Side-chain changes in an antibody Fv modelled against a sulfur carrier protein

The starting design was an antibody Fv that sat with all six CDR loops against the strands and loops of its target, the molybdopterin synthase sulfur carrier subunit from Bacteroidota. Every structure and outcome described here was computed, and none was measured.

Target sequence: MKSFKILTFGITREITGQSPLIFESDAANVSELKSALMQQFPALKDLKSLAISVNQQYAEDFDKLETKDEIALIPPVAGG

Starting design: VH: QITLKESGPTLVKPTQTLTLTCTFSGFSLPLDLQEFSWIRQPPGKALEWLASILGSSPLDNNPSLKSRLTVTKDTSKNQVVLTMTNMDPVDTATYYCARLSNLRNSDEPSAIWGQGTLVTVSS VL: DIQMTQSPSSLSTSVGDRVTITCRASQDIREWLAWYQQKPGKAPKLLIYAADDLESGVASRFSGSGSGTDFTFTISSLQPEDVATYFCQQDLFFPWTFGQGTKLEIK

Structure prediction before any mutation:
């Protein structure tokens, strides 16, 4: 079980209730982390999109994660 | 070459509003993912975090100063701006802007600080 | 707010000596602790982040350890250019807070 520090803001902060969010998960990559987050915070599934940044770069689903990575939940652009 | 530079007045009278600008350049990463912070250091004392902004969204403000602080970002000018109202002599400090991030496996520094600007609050 | 308590407040030692500085957090901050070096009139310089990760371009004589509430910063062999104030910072919970610092001098 890994402990991730995840920055949230805008609608993602409202849904998760905190920033930084401390999230316990066995996720090994971005896809697994998104799935785990949506399972614990179902309202994230209602967003038009949910992007993950890792170390200040937009991440792809197959990108691996380490617990010391800086992770952020990037909310969709307004107006969607 | 990544740089941060603080600019603004160096002398402010009590009750006035301080506006400081952090001008940044040389970043190759997306600006909407950069985390910028304002931090101050009174002479001879510990650093005090003031506020942070990620992209265009404020993350949080120091709760002891929350009502006095506003942070905004102007991406067209590569600037992050701090506004602090109702200045008092106890607010005399060197004010820094910084990009504080974890850039694992990068040749670039994770933390980048401006040189700081001393702001004196007195009559 | 999380209080960061450093020890010692000042230290005077010789070139080549091992230097140890400690930092205690008032509550569990896991591994989210950074160590900074600051020379007079200069901005802080990050040395260690996430308790034990060395910042890019920082000399290997600097190291950190610990988790939870108790953290240690070490200089394995003190060099003349290491004269500075060193302080810790937690970045797990807002407001982020800093230690008061340890002033390091050479005898």
């Amino acid at each position: 079980m890994k402990s991730f520090k995840i920055l949230t803001f805008g609608i993602t902060r409202e849904i998760t209730g905190q920033s930084p969010l401390i999230f316990e998960s066995d996720a090994a990559n971005v896809s697994e982390l998104k799935s785990a987050l949506m399972q614990q915070f179902p309202a994230l599934k209602d967003l038009k999109s949910l992007a993950i940044s890792v170390n200040q770069q937009y991440a792809e689903d197959f990108d691996k994660l380490e617990t010391k990575d800086e992770i952020a939940l990037i909310p969709p652009v307004a107006g969607g | 070459q990544i740089t941060l530079k603080e600019s603004g007045p160096t002398l402010v009278k009590p009750t006035q509003t301080l506006t400081l600008t952090c001008t940044f350049s040389g970043f190759s990463l997306p600006l909407d993912l950069q985390e910028f912070s304002w931090i101050r250091q009174p002479p001879g004392k510990a650093l005090e975090w003031l506020a942070s902004i990620l992209g265009s969204s404020p993350l949080d403000n120091n709760p002891s100063l929350k009502s006095r602080l506003t942070v905004t970002k102007d991406t067209s000018k590569n600037q992050v701006v701090l506004t602090m109202t109702n200045m008092d002599p106890v607010d005399t400090a060197t004010y820094y802007c910084a990009r504080l991030s974890n850039l694992r496996n990068s040749d670039e520094p994770s933390a980048i600080w401006g040189q700081g600007t001393l702001v004196t609050v007195s009559s | 707010d999380i209080q960061m308590t450093q020890s010692p407040s000042s230290l005077s030692t010789s070139v080549g000596d091992r230097v140890t500085i400690t930092c205690r957090a008032s509550q569990d901050i896991r591994e989210w602790l950074a160590w900074y070096q600051q020379k007079p009139g200069k901005a802080p310089k990050l040395l260690i982040y996430a308790a034990d990760d060395l910042e890019s371009g920082v000399a290997s004589r600097f190291s950190g350890s610990g988790s939870g509430t108790d953290f240690t910063f070490t200089i394995s062999s003190l060099q003349p250019e290491d004269v500075a104030t060193y302080f810790c910072q937690q970045d797990l919970f807002f407001p982020w807070t800093f230690g008061q610092g340890t002033k390091l001098e050479i005898k």

Numbering runs sequentially along each chain and follows no antibody scheme. In VH, CDR-H1 lay against target Gln56, Gln57, Tyr58 and Ile74, CDR-H2 covered target Phe9, and CDR-H3 reached from target Asn55 to the acidic Glu66, Asp69 and Glu70. VL met target Lys5 and Lys68 with a tryptophan and several aspartates, while CDR-L3 also rested on target Ser19, Pro20 and Ile22. Each variant was made from, and compared with, the best design so far, called the baseline.

The first variant combined VL W32E and VL D52L. The tryptophan had packed against target Lys5 and Lys68, and the aspartate had formed a salt bridge with Lys68. Computed binding went down sharply. No reliable pose emerged, so the new contacts are unknown. Stripping both packing and a charge partner from target Lys68 is a plausible cause, but the two changes cannot be separated.

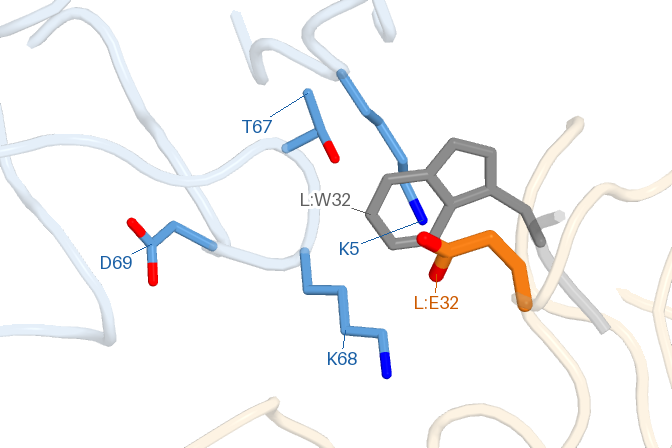
VL W32E near target Lys5 and Lys68, with the old side chain in gray, the new one in orange and target residues in blue. Each close-up shows one of several predicted models, with close polar atoms joined by dashes; the discussion ignores those that don't recur across predictions.

VH L54F changed a CDR-H2 leucine that touched only target Phe9. It was predicted to improve binding and became part of the baseline. The phenylalanine kept that contact and also reached target Leu7, Ala72 and Ile74. These residues form a hydrophobic patch, which the broad ring probably covered more fully than leucine could.

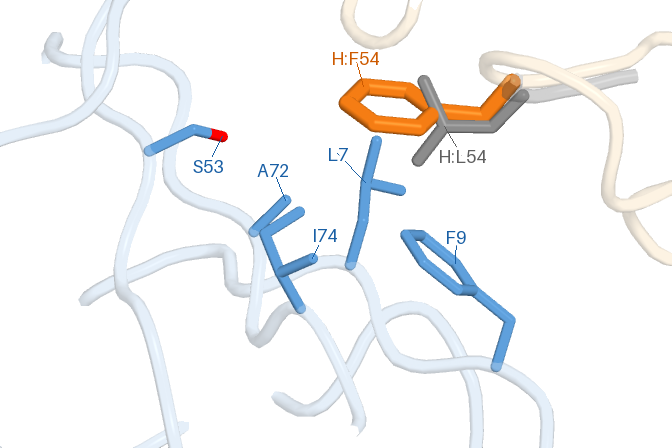
VH L54F with target Leu7, Phe9, Ala72 and Ile74.

In CDR-H3, VH R104Q replaced an arginine that formed salt bridges with target Glu66 and Asp69 and lay against Lys68, despite their like charges. The variant was a poorer predicted binder. Glutamine only grazed target Asn55; being shorter and neutral, it presumably could replace neither the charge pairing nor the packing.

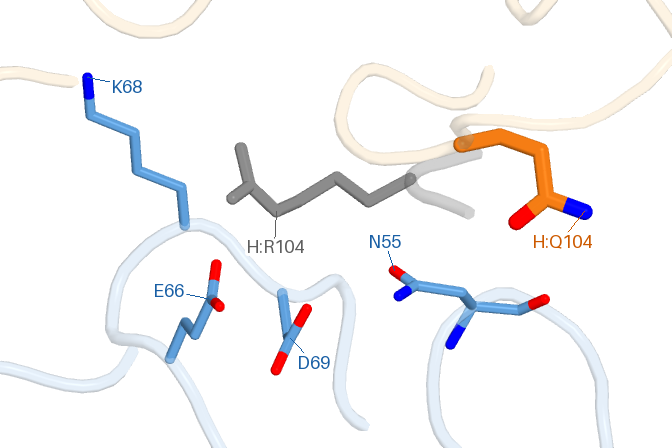
VH R104Q with target Asn55, Glu66, Lys68 and Asp69.

Next, VH F54L was paired with VL F94E. The VH ring had covered the hydrophobic patch, and the VL ring had rested on target Ser19 and Pro20. The pair was predicted to be very harmful, and the Fv could not be placed with confidence. Leucine was already the poorer choice at VH 54, but the starting design had docked with it, so the glutamate probably added to the damage.

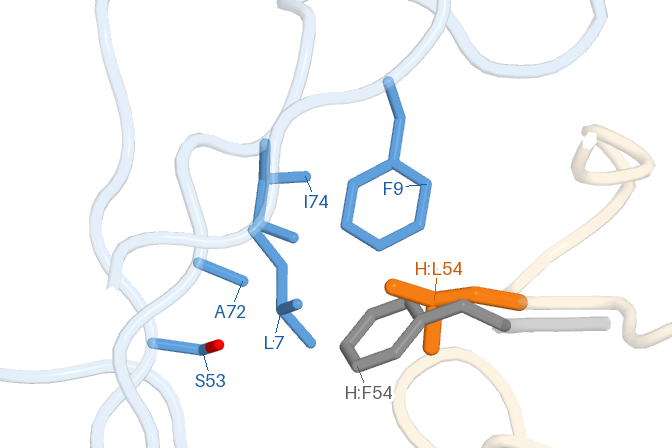
VH F54L with target Leu7, Phe9, Ala72 and Ile74.

VL F94M exchanged the same ring on target Ser19 and Pro20 for methionine. The change was predicted to be harmless but brought no gain, so the baseline kept phenylalanine. Methionine made only glancing contact with those residues, suggesting that a flexible nonpolar side chain could serve here without a close fit.

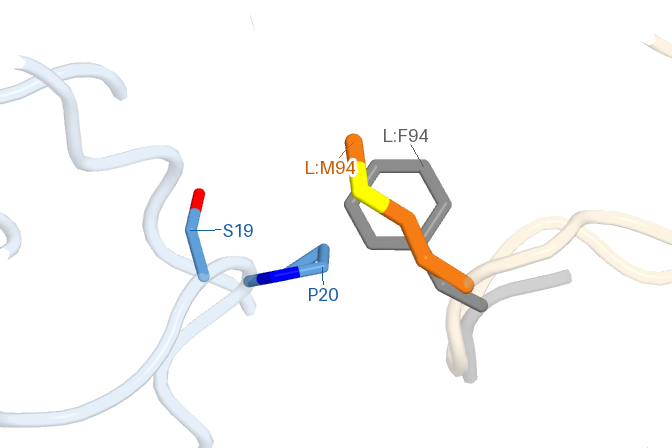
VL F94M beside target Ser19 and Pro20.

VH F54V put a small branched residue in place of the ring on target Leu7, Phe9, Ala72 and Ile74. This variant was predicted to bind more weakly. Valine reached only Phe9, and a new hydrogen bond from VH Asn102 to the backbone of target Lys68 did not compensate. Like leucine, valine seemed too small to span the patch.

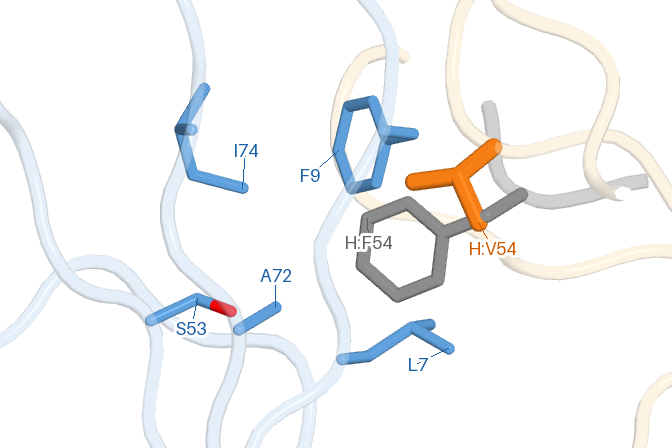
VH F54V with target Leu7, Phe9, Ala72 and Ile74.

VL R30S and VL F94N came together. The arginine had made a hydrogen bond to target Ser3 and a salt bridge to Glu24, while the phenylalanine had lain on target Ser19 and Pro20. Computed binding went down steeply. Neither new residue held a steady contact, and VL Phe93 lost its packing on target Ile22. The short polar side chains probably loosened this part of the interface, though the share of each is unknown.

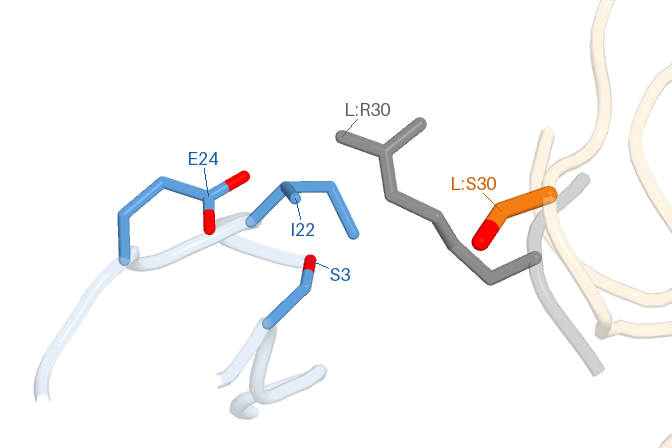
VL R30S with target Ser3, Ile22 and Glu24.

Another variant joined VH L59T to VH S101Y. The leucine had touched target Phe9, and the serine had sat against target Gln56 and hydrogen bonded to it. Together they were predicted to impair binding greatly. Threonine made no lasting contact, and tyrosine packed against Gln56 without the hydrogen bond. VH Phe54 also lost target Leu7, and VL Phe94 lost target Ser19. Reduced hydrophobic cover and crowding by the tyrosine may both have contributed.

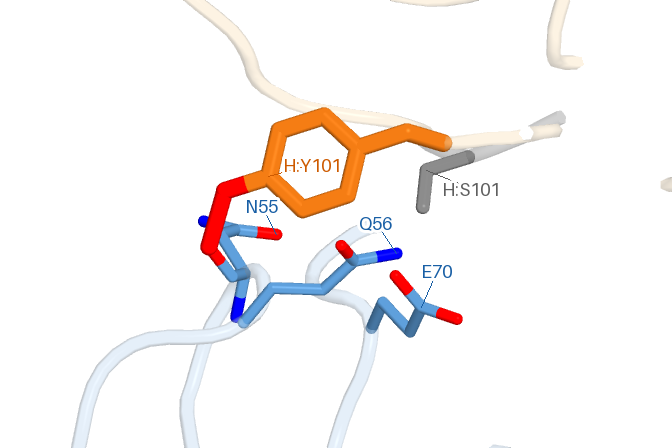
VH S101Y with target Asn55, Gln56 and Glu70.

In CDR-H1, VH D32W replaced an aspartate that leaned on target Tyr58 and hydrogen bonded to it. The result was a far poorer predicted binder. Tryptophan packed against target Ile74 instead, while VH Leu33 lost that contact and VH Gln34 and VH Arg99 lost their hydrogen bonds to target Gln56. The bulky ring apparently gained its contact by displacing its neighbours.

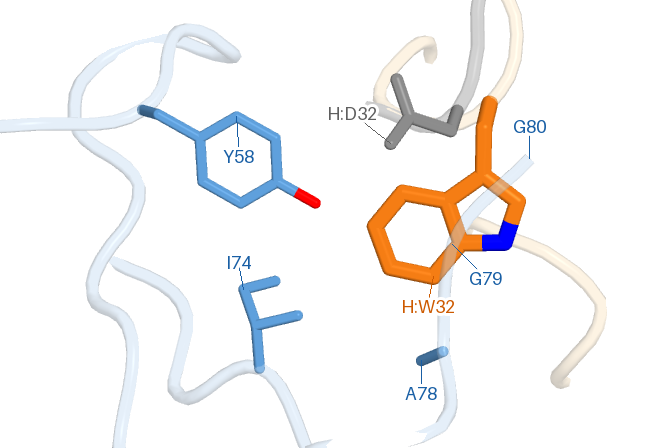
VH D32W with target Tyr58, Ile74 and Ala78 to Gly80.

VH L33M and VH E35F altered the same loop. The leucine had nestled among target Ser53, Gln56, Gln57, Tyr58 and Ile74, and the glutamate had sat near the like charge of target Glu70. Computed binding went down, although methionine kept the leucine's partners and phenylalanine reached target Leu7 and Phe9. Elsewhere, VH Phe54 lost target Leu7, VH Asp32 stopped packing on target Tyr58, and VH Gln34 lost its bond to target Gln56. These losses may have outweighed the new packing and the removal of a repulsion.

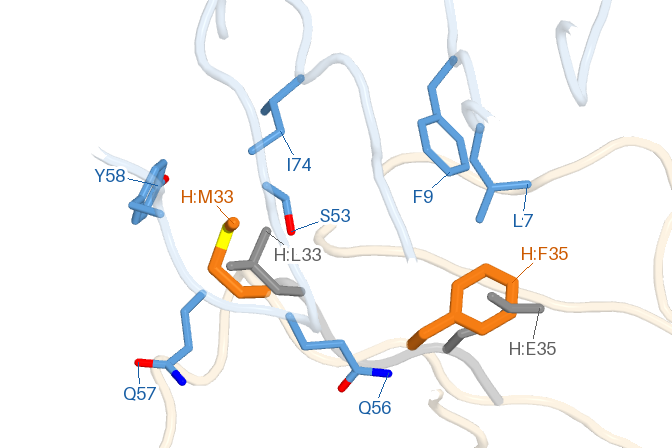
VH L33M and VH E35F with target Leu7, Phe9, Gln56, Tyr58 and Ile74.

VH Q34E turned an amide that hydrogen bonded to target Gln56 into an acid of similar size. It was predicted to be harmful. Glutamate scarcely met Gln56, VH Arg99 lost its own bond to that residue, and VH Leu29 came away from target Gln57. A charged carboxylate cannot donate a hydrogen bond as an amide can, which may explain the disruption.

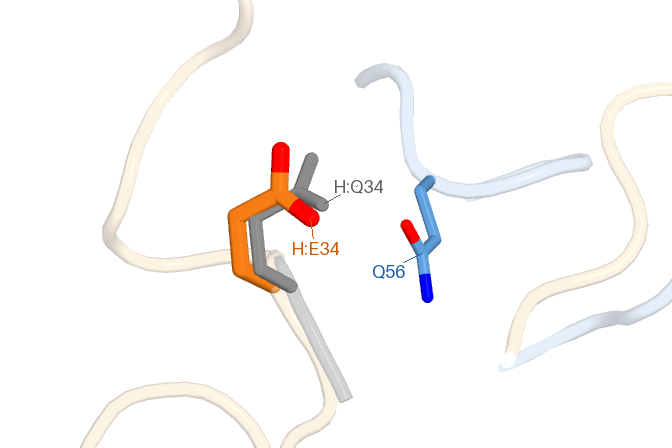
VH Q34E beside target Gln56.

VH R104K was combined with VL W32M. The arginine had bridged target Glu66 and Asp69, and the tryptophan had lain against target Lys5 and Lys68. The variant was predicted to bind much more weakly. The new lysine paired only with Asp69, and methionine touched only Lys68. Despite some contacts gained elsewhere, VH Gln34 and VH Arg99 lost their bonds to target Gln56, and VL Arg30 lost its salt bridge to target Glu24. Preserving charge and nonpolar character was apparently not enough without the broad, flat groups of the originals.

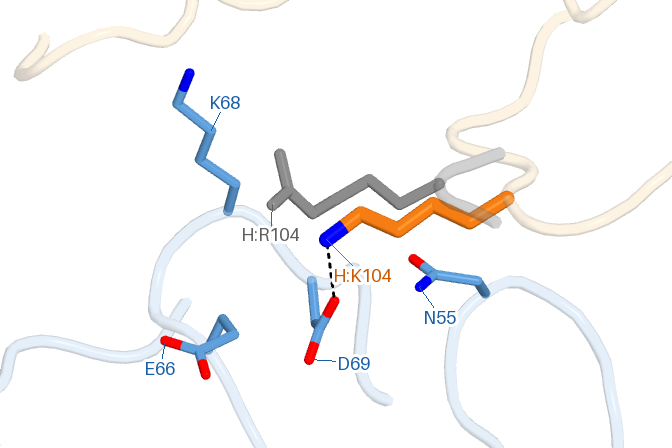
VH R104K with target Glu66, Lys68 and Asp69.

VL E31N and VL W32G changed neighbours in CDR-L1. Both old residues had packed against target Lys68, the tryptophan against Lys5 too. The pair was predicted to impair binding. Asparagine still touched Lys68, but glycine had no stable contact, and VL Asp91 lost its salt bridge to target Lys5. The missing ring is a likely cause, since aromatic faces pack well on lysine's hydrocarbon stem, but that change was not tested alone.

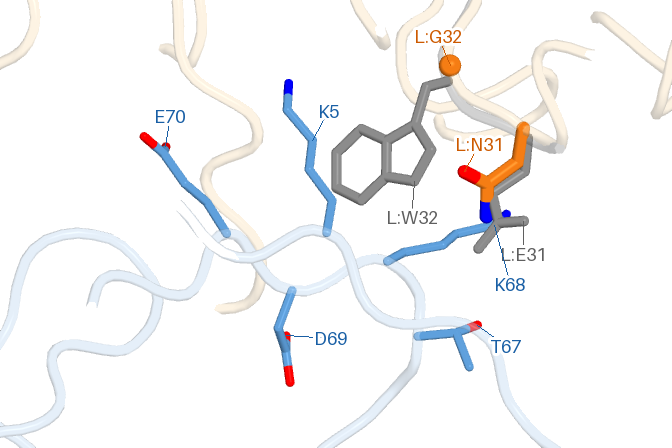
VL E31N and VL W32G with target Lys5, Lys68 and Asp69.

VH R104Y put an aromatic ring where arginine paired with target Glu66 and Asp69. Computed binding went down. Tyrosine lay against target Glu66 and Lys68 and made a backbone hydrogen bond with Asn55, but the salt bridges were gone. As with glutamine, the result suggested that this acidic spot favored a positive charge.

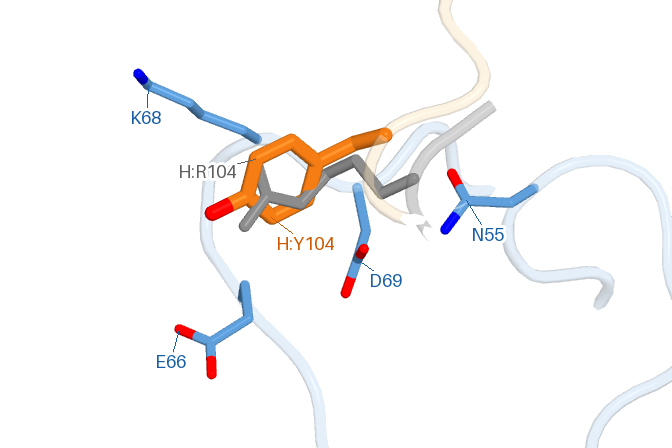
VH R104Y with target Asn55, Glu66, Lys68 and Asp69.

VH A111G came with VL F93L. The alanine had no regular contact with the target, and the phenylalanine had touched target Ile22. This variant was a better predicted binder, and both changes entered the baseline. Glycine stayed off the target and leucine kept Ile22. VH Leu59 and VL Phe94 gained packing on target Leu7, and VL Arg30 on target Ser3, while VH Leu103 lost target Asn55. The loops may have settled differently, but contacts at the changed positions do not explain the gain.

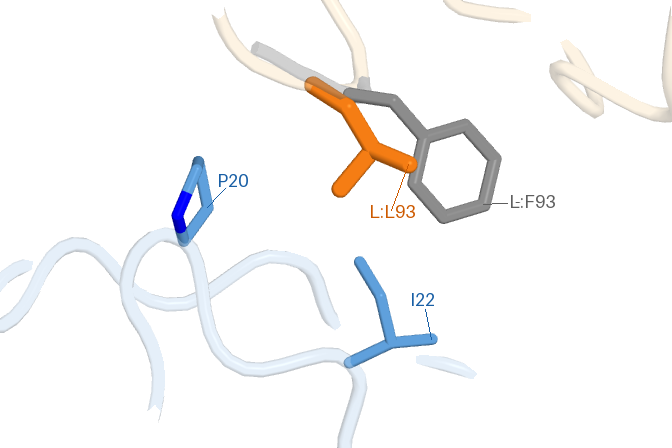
VL F93L beside target Pro20 and Ile22.

VL I29V was then paired with VL F94Y. The isoleucine had made no steady target contact, while the phenylalanine now touched target Leu7, Ser19 and Pro20. The variant was predicted to bind more tightly and became the baseline. Valine remained clear of the target, and tyrosine touched only Pro20. However, VL Trp32 reached target Asp69, VL Leu93 reached target Pro20, and VH Leu103 regained target Asn55. The benefit may have been indirect and cannot be assigned to either change.

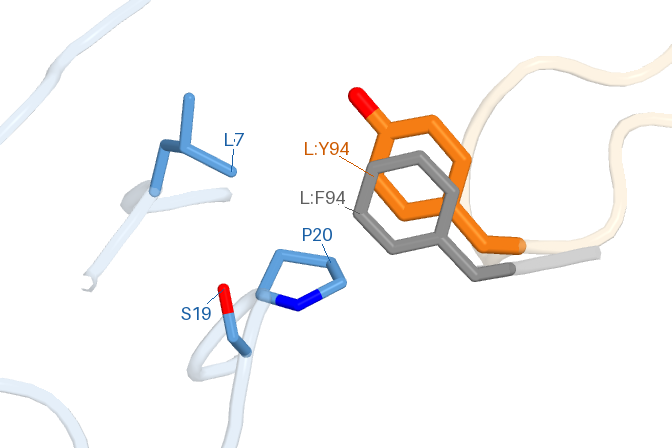
VL F94Y with target Leu7, Ser19 and Pro20.

VH L33A and VL D53S shortened a side chain in each domain. The leucine had sat among target Ser53, Gln56, Gln57, Tyr58 and Ile74, and the aspartate had formed a salt bridge with target Lys68. The combination was predicted to be very harmful. Alanine merely brushed the site, and serine offered Lys68 a hydrogen bond in place of a charge partner. VH Gln34 and VH Arg99 also lost their bonds to target Gln56. An underfilled site and weaker charge pairing could both have mattered.

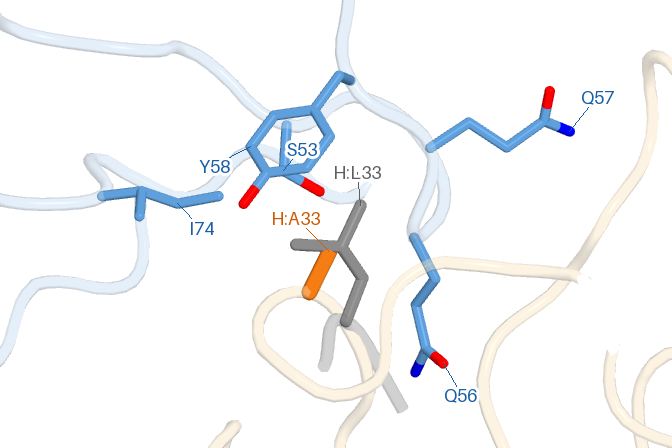
VH L33A with target Ser53, Gln56, Gln57, Tyr58 and Ile74.

VH L33H replaced the same well-packed leucine, alongside VH L100N, whose leucine only skimmed target Glu70. Computed binding went down a long way. Histidine hydrogen bonded to target Ser53 and packed on Gln56, Gln57 and Tyr58, but missed Ile74; asparagine held no contact. Again VH Gln34 and VH Arg99 let go of target Gln56. A polar ring may have fitted this site poorly, although the CDR-H3 change could also have been responsible.

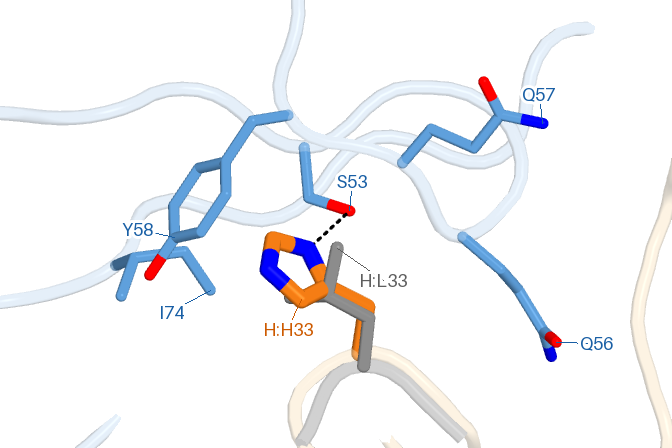
VH L33H with target Ser53, Gln56, Gln57, Tyr58 and Ile74.

The best design overall carried VH L54F and A111G together with VL I29V, F93L and F94Y. It was a far better predicted binder than the start, and its interface was modelled with confidence.

Final design: VH: QITLKESGPTLVKPTQTLTLTCTFSGFSLPLDLQEFSWIRQPPGKALEWLASIFGSSPLDNNPSLKSRLTVTKDTSKNQVVLTMTNMDPVDTATYYCARLSNLRNSDEPSGIWGQGTLVTVSS VL: DIQMTQSPSSLSTSVGDRVTITCRASQDVREWLAWYQQKPGKAPKLLIYAADDLESGVASRFSGSGSGTDFTFTISSLQPEDVATYFCQQDLLYPWTFGQGTKLEIK

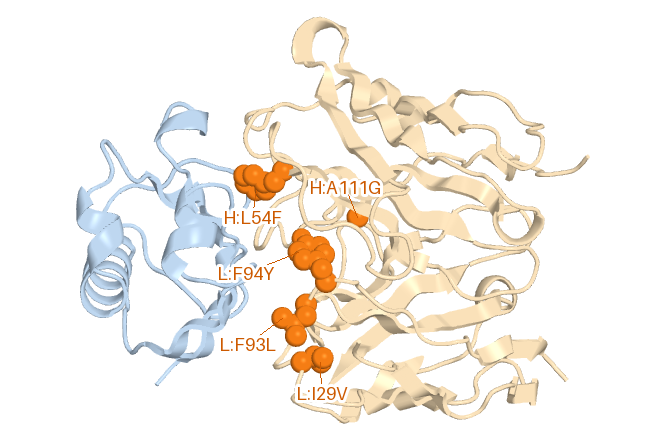
The whole final complex, with the target in pale blue, the binder in pale orange and side chains that differ from the start as orange spheres.

Against this target, the predictions favored an aromatic ring at VH 54 to cover target Leu7, Phe9, Ala72 and Ile74; leucine and valine reached too little of that patch. They also favored keeping VH Asp32 on target Tyr58, VH Leu33 packed beside it, and the hydrogen bonds from VH Gln34, Arg99 and Ser101 to target Gln56. Many poorer variants lost bonds to that glutamine, even when the change lay elsewhere.

Among the charged contacts, the predictions favored arginine at VH 104 facing target Asp69. They also supported VL Trp32 against target Lys5 and Lys68, VL Asp52 and Asp53 around target Lys68, and VL Arg30 at target Glu24, though this evidence, like that for VH Leu33 and Ser101, came from paired changes. VL 94, beside target Pro20, accepted phenylalanine, methionine or, with an accompanying change, tyrosine, whereas glutamate and asparagine appeared only in much poorer double variants. The predictions argued against a bulky ring at VH 32, an acid at VH 34, a neutral residue at VH 104, and new packing gained at the cost of the hydrogen bonds around target Gln56.